Researcher: The target is a YafO family toxin from a Proteus type II toxin-antitoxin system.

Target sequence: MTQISIHPDIEYKTIANEYAHLLKLWKEDNILSNYLGSNGRWENNAKLCQSLISKIHIRMPLEPGWNKKIPQIQRKSNHYLVCCQHWLYPNRYQIIAIMSPNAHEIAKTSFLAVLEKRAEEFQNNF

Starting antibody Fv: VH: QVQLQESGPGLVKPSQTLSLTCSFSGFSLTTSDYSVGWIRQPSGKGLEWLAHINYEDEKHYNPSLKSRLTISKDTSKNQVSLKITSVTAADTAVYFCARWDNKLYHYLSWGQGTLVTVSS VL: DIQMTQSTSSLSASVGDRVTITCRASQSISTRLNWYQQKPGKAVKLLIYWAKFLQSGVPSRFSGSGSGTDYTLTISSLQQEDFATYFCQQFYGWPITFGQGTKLEIK

Structure prediction before any mutation:
Amino acid sequence: MTQISIHPDIEYKTIANEYAHLLKLWKEDNILSNYLGSNGRWENNAKLCQSLISKIHIRMPLEPGWNKKIPQIQRKSNHYLVCCQHWLYPNRYQIIAIMSPNAHEIAKTSFLAVLEKRAEEFQNNF
Amino acid sequence: QVQLQESGPGLVKPSQTLSLTCSFSGFSLTTSDYSVGWIRQPSGKGLEWLAHINYEDEKHYNPSLKSRLTISKDTSKNQVSLKITSVTAADTAVYFCARWDNKLYHYLSWGQGTLVTVSS
Amino acid sequence: DIQMTQSTSSLSASVGDRVTITCRASQSISTRLNWYQQKPGKAVKLLIYWAKFLQSGVPSRFSGSGSGTDYTLTISSLQQEDFATYFCQQFYGWPITFGQGTKLEIK
Repeated sequence: MTQISIHPDIEYKTIANEYAHLLKLWKEDNILSNYLGSNGRWENNAKLCQSLISKIHIRMPLEPGWNKKIPQIQRKSNHYLVCCQHWLYPNRYQIIAIMSPNAHEIAKTSFLAVLEKRAEEFQNNF
Repeated sequence: QVQLQESGPGLVKPSQTLSLTCSFSGFSLTTSDYSVGWIRQPSGKGLEWLAHINYEDEKHYNPSLKSRLTISKDTSKNQVSLKITSVTAADTAVYFCARWDNKLYHYLSWGQGTLVTVSS
Repeated sequence: DIQMTQSTSSLSASVGDRVTITCRASQSISTRLNWYQQKPGKAVKLLIYWAKFLQSGVPSRFSGSGSGTDYTLTISSLQQEDFATYFCQQFYGWPITFGQGTKLEIK
């Protein structure tokens, strides 16, 4: 059974709860919301990739969901739902950040160190 | 200590352009945290959302009024302006500016409003 | 545009009453709804955001509920300072829209 938790320091906490529900439907039941888009593993950042951190492109409130005809891999945005899969318990995930707006620019900042720290906290929770 | 204050002409003649200024303190439009919106209320009627501007100058307008509305900002002065062209008596209202929280998605802080009357 | 309808424009009640104000959206808005209070001569005040979360400093007698198209604001025991006009507001999509308002008056 898929378990999705939310990091306690996340600023977008109300949105994070909604995306936790949507992510659970996708991971457990293969039901993909129109608000979830392309999923990436940070292949160009070895530390994040090795920490099992991924980014999912999302739509925010006031934005329309993607047209269902658009394949997930093509659904790009400048807003990321950042989640981490547990290294020992593969059905456990944590939403560790919502990077919005301007996720591409935030990804060039020291905020990536915050992602690494939050992921480490989650990975050490058994 | 977030404060917003509207200023405007009070009285405008039909067919002229209505210009409003929102001056605010306790926050800025230098980061993604906040936006500013304009809302109006004709006497005895409900709230009508007009326009919205964020820190990157992204703008949204009420579609029924879009051809007549222009929102702009001066980030260094902590000011947001709204212009409404070709005014009529239907534009008589109390005009509010309010701070939008881009993380919680609500208008928490509102100005007290300024009355604008369109009369010949 | 998403139309927000408050079918009751005016409601009379007494201090101590339980009051419910309703708001209906023209399409599902997935709890993306706020409630505001307006009194003459005072700034508009946020009460409830995201349909159910109580804003800091708002008395616990206020609560919000709903899903899909139908939303409610409830005042569990009306106080004298609660006589005001109440507006719902959606943020599911642009443009932002408000309900027409419900004026709560003393009986």

Modeller: All structures and binding effects here are computed predictions, not experimental findings.

Researcher: The first round is H:Y105→D, numbering each chain sequentially, with H: for heavy, L: for light and target residues unprefixed. How does it rank against the starting design?

Modeller: The start is predicted to bind more strongly and remains the template, our best design so far. In CDR-H3, H:Y105 rests against I15, P61 and L62. The variant cannot be placed reliably, but a small, charged aspartate probably suits that nonpolar patch poorly.

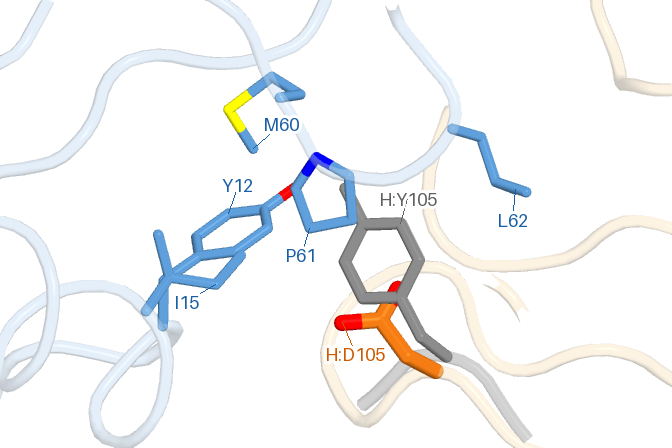
H:Y105→D overlaid on the template's pose near I15, P61 and L62, with the old side chain gray, the new orange and target residues blue. Each close-up shows one of several predicted models, with close polar atoms joined by dashes; a bond that most other predictions lack is treated as absent in the text.

Researcher: With L:W50→Q, is binding tightened or loosened?

Modeller: Loosened, by the look of the prediction. This CDR-L2 tryptophan covers P61 and the helix residues T14 and I15. Glutamine's placement is uncertain, though it likely lacks the breadth to span them.

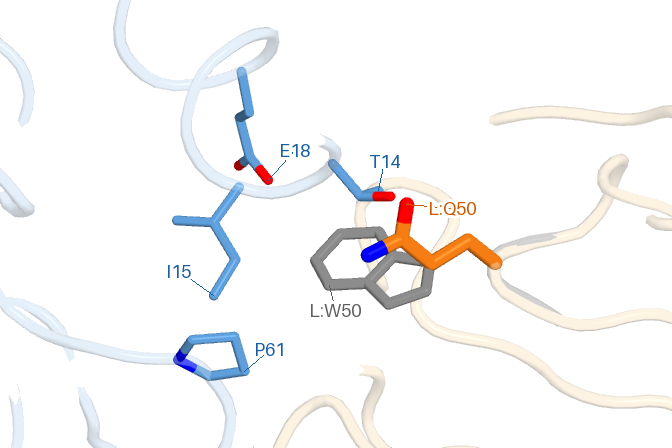
L:W50→Q overlaid on the template's pose near T14, I15 and P61.

Researcher: Does H:S32→W disrupt association with the target?

Modeller: Yes, predicted association is disrupted. The small CDR-H1 serine sits against P101. No dependable pose emerges with tryptophan, which may be too bulky there.

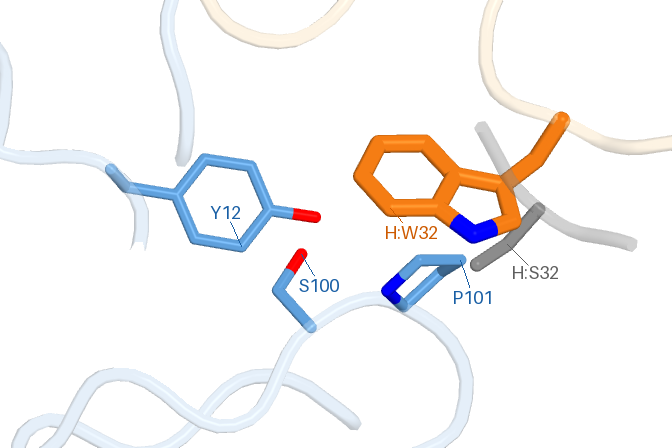
H:S32→W beside target Y12, S100 and P101.

Researcher: Does L:F53→Y make this a weaker binder?

Modeller: No, a stronger one in the prediction, and it becomes the template. The CDR-L2 ring still lies against T14, while the added hydroxyl allows a hydrogen bond to E18. Nearby, L:K52 gains a salt bridge with E18, and L:R32 gives up its own and hydrogen-bonds to Y19. The benefit may come from this whole polar rearrangement.

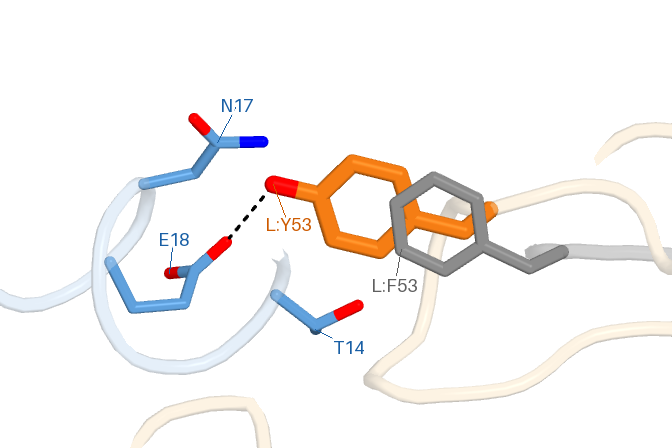
L:F53→Y beside target T14, N17 and E18.

Researcher: Rank L:W50→M against the template: which binds more strongly?

Modeller: The template, by a wide predicted margin. Its tryptophan now touches E18 as well as T14, I15 and P61. Methionine's contacts are unresolved, but hydrophobicity alone seems unable to replace a broad, rigid ring.

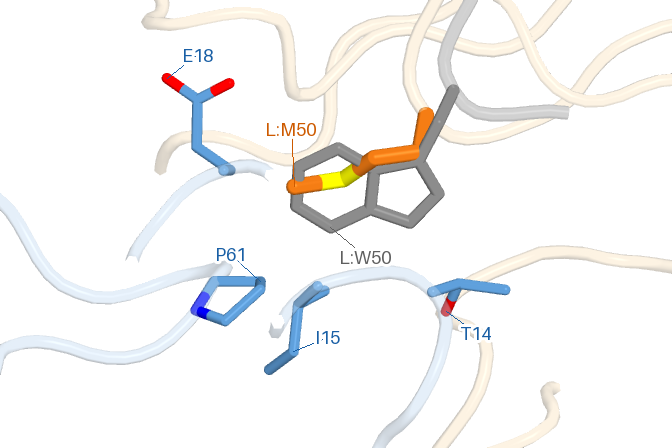
L:W50→M among target T14, I15, E18 and P61.

Researcher: Does H:K103→Y tighten or loosen binding?

Modeller: It loosens predicted binding greatly. This CDR-H3 lysine leans on Y12, and the variant has no trustworthy pose. Losing the positive charge near E11 may matter, although the salt bridge they form in the starting design is not seen in this template.

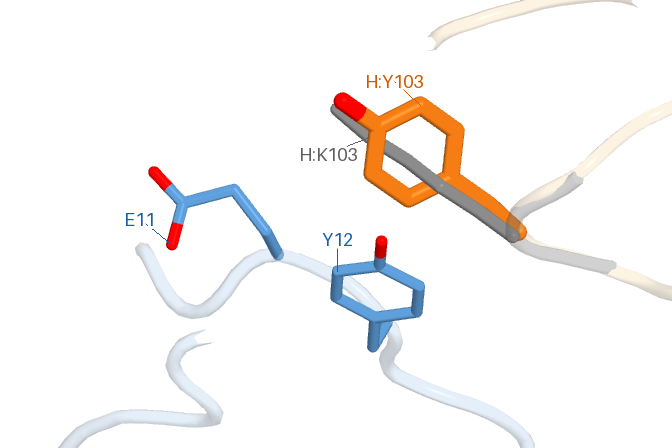
H:K103→Y beside target E11 and Y12.

Researcher: Is association disrupted by H:K103→I?

Modeller: Yes, severely, the model predicts. Whether isoleucine keeps lysine's contact with Y12 is unclear. With both aromatic and branched replacements faring badly, I infer a preference for lysine's flexible reach, its charge, or both.

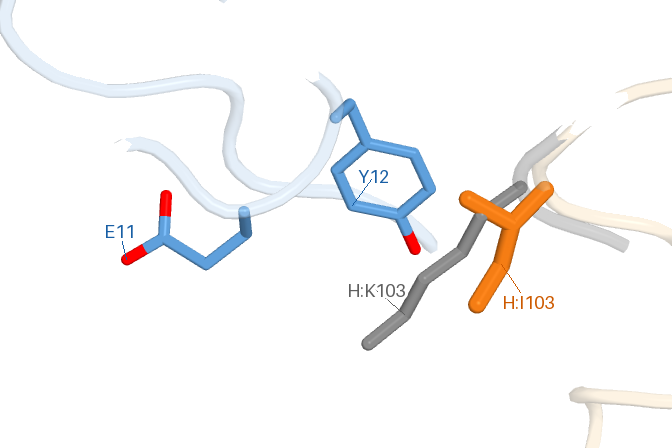
H:K103→I beside target E11 and Y12.

Researcher: Is the binder weaker with H:S32→D?

Modeller: Yes, it is predicted to be far weaker. Serine's contact with P101 has no reliably modelled counterpart. Aspartate is much smaller than tryptophan, so bulk alone is an unlikely explanation; burying a charge against proline may also be costly.

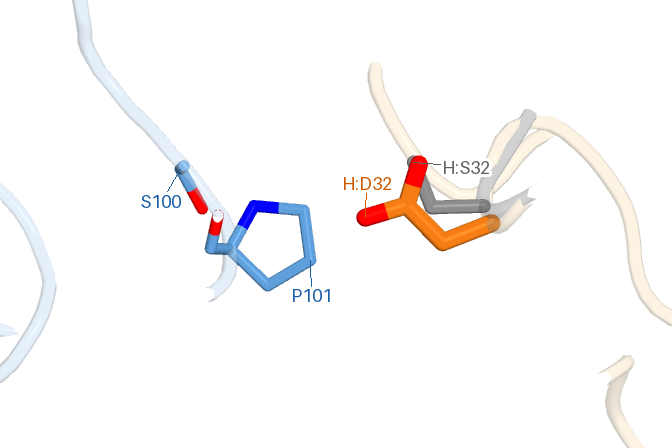
H:S32→D overlaid on the template's pose near S100 and P101.

Researcher: Which binds more strongly, L:W50→L or the template?

Modeller: The template is expected to bind much more strongly. Leucine yields no clear arrangement over T14, I15, E18 and P61. Like glutamine and methionine, it probably offers too little flat surface to stand in for tryptophan.

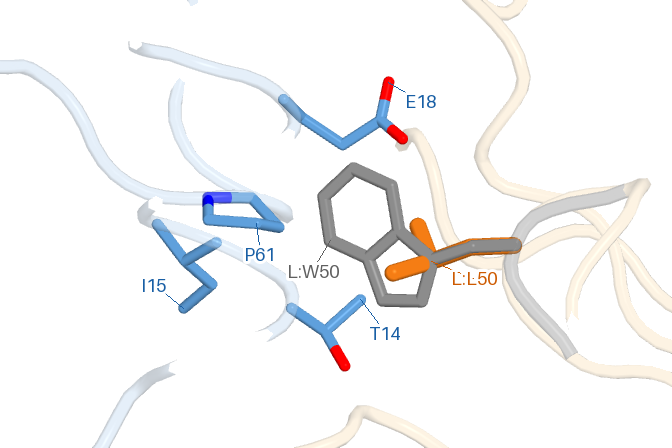
L:W50→L overlaid on the template's pose near T14, I15, E18 and P61.

Researcher: With L:R32→F, is binding tighter or looser?

Modeller: Much tighter, going by the prediction, so the swap joins the template. In CDR-L1, arginine lies against Y35 and P61 and hydrogen-bonds to Y19. Phenylalanine drops that bond but keeps both packing contacts, and L:Y92 now settles against Y35 too. An uncharged aromatic plausibly suits those two target rings better.

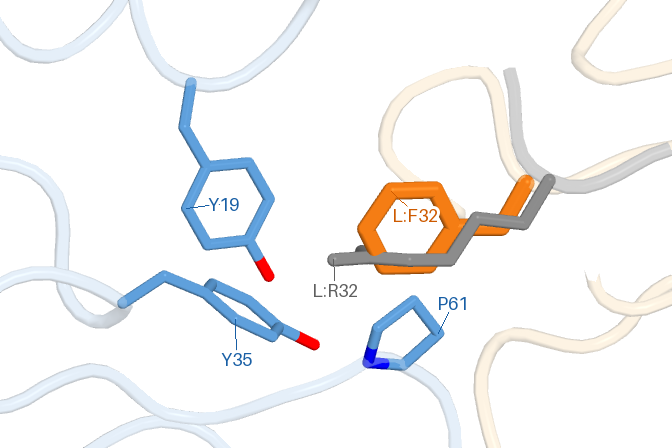
L:R32→F among target Y19, Y35 and P61.

Researcher: Does L:Y92→K disrupt association?

Modeller: No, predicted association is essentially unaffected, and the template stays. This CDR-L3 position loses its packing against Y35 but keeps its backbone-to-backbone hydrogen bond with L62, which needs no tyrosine ring.

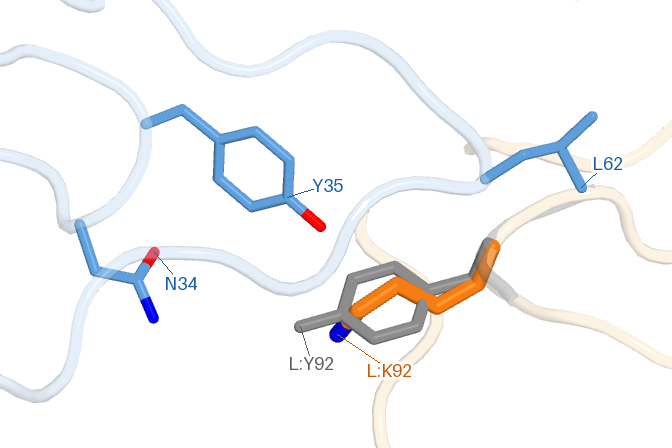
L:Y92→K near target N34, Y35 and L62.

Researcher: Does H:L104→D weaken the binder?

Modeller: No, it is predicted to strengthen it, and this becomes the template. The CDR-H3 leucine only grazes T14, whereas aspartate hydrogen-bonds to it. Threonine's hydroxyl is a natural partner for a carboxylate, which may explain the gain.

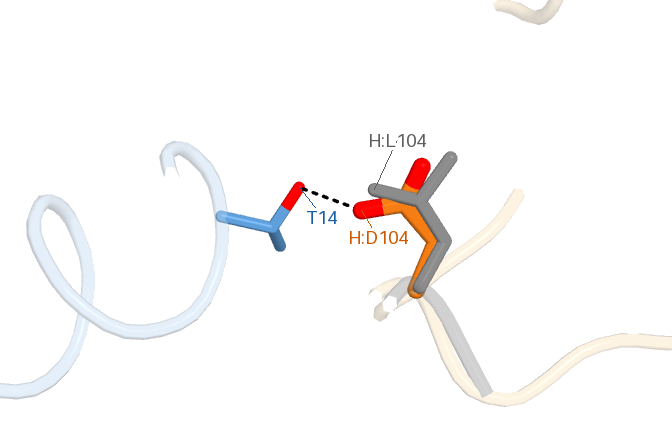
H:L104→D beside target T14.

Researcher: How does L:W94→T rank against the template?

Modeller: The template binds far more strongly in the model. The CDR-L3 tryptophan presses against L62, which threonine scarcely reaches. H:Y105 picks up contact with I15, apparently too little to offset the lost hydrophobic cover.

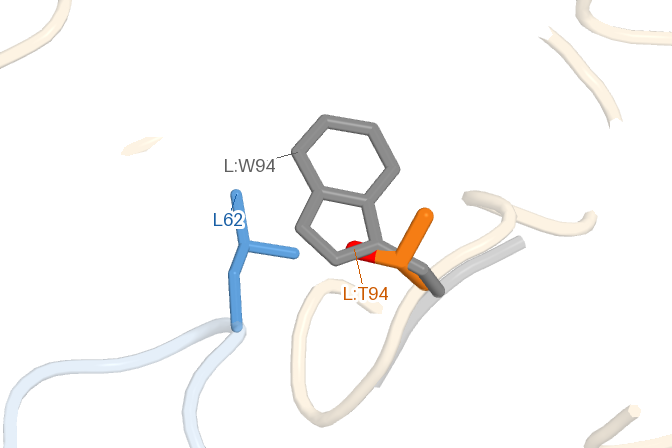
L:W94→T beside target L62.

Researcher: Is binding tightened or loosened by L:Y92→L?

Modeller: Seemingly neither, as computed, so the template keeps tyrosine. Again the Y35 contact goes and the backbone bond to L62 survives, while L:Y49 gains contact with T14. Both rounds at L:Y92 suggest its backbone matters more than its side chain.

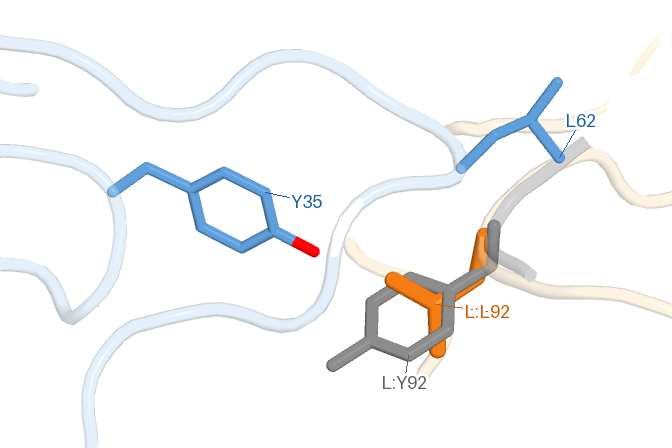
L:Y92→L near target Y35 and L62.

Researcher: Does H:D104→A disrupt association?

Modeller: Yes, modelled association suffers, and aspartate stays. Alanine loses the hydrogen bond and merely brushes T14. L:Y53 also loses contact with T14, while L:Y49 gains it. Since leucine and alanine both trail aspartate, the hydrogen bond seems more useful than simply shedding bulk.

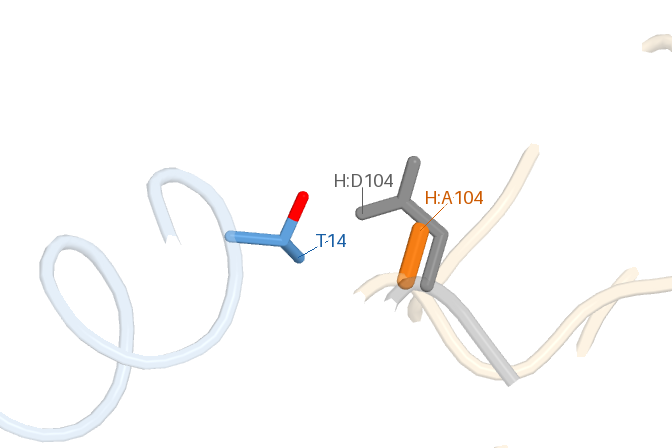
H:D104→A beside target T14.

Researcher: Which design ranks best overall?

Modeller: The one carrying L:F53→Y, L:R32→F and H:L104→D. It is predicted to bind far better than the start, with a confidently modelled interface.

Its sequence: VH: QVQLQESGPGLVKPSQTLSLTCSFSGFSLTTSDYSVGWIRQPSGKGLEWLAHINYEDEKHYNPSLKSRLTISKDTSKNQVSLKITSVTAADTAVYFCARWDNKDYHYLSWGQGTLVTVSS VL: DIQMTQSTSSLSASVGDRVTITCRASQSISTFLNWYQQKPGKAVKLLIYWAKYLQSGVPSRFSGSGSGTDYTLTISSLQQEDFATYFCQQFYGWPITFGQGTKLEIK

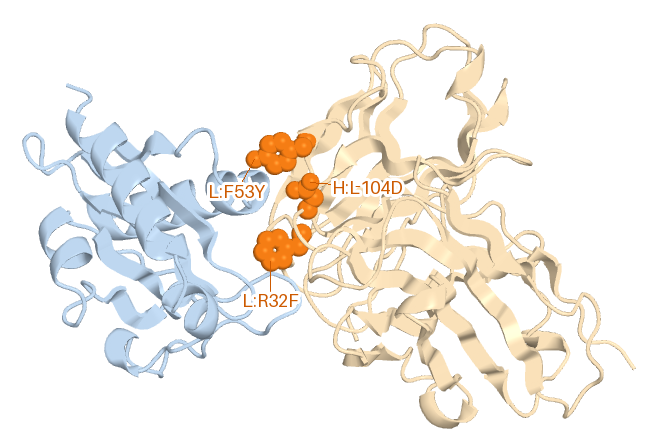
The whole final complex, with the target pale blue, the binder pale orange and side chains that differ from the start as orange spheres.

Researcher: What does this target want from a binder?

Modeller: The predictions favor aromatic cover around the target's P61–L62 loop: H:Y105 on both residues, L:F32 on P61 and Y35, L:W94 on L62, and L:W50 reaching from P61 to T14, I15 and E18. L:F91 and L:Y92 add backbone hydrogen bonds to L62, and the latter position tolerates lysine or leucine.

Along the helix, they favor polar partners: H:D104 for T14, and L:Y53 with L:K52 for E18. They also favor keeping the long, charged H:K103 against Y12 and the small, neutral H:S32 against P101. They argue against bulk or negative charge at H:S32, hydrophobic replacements for H:K103 or H:D104, and trading the rings of L:W50, L:W94 or H:Y105 for smaller, nonaromatic side chains.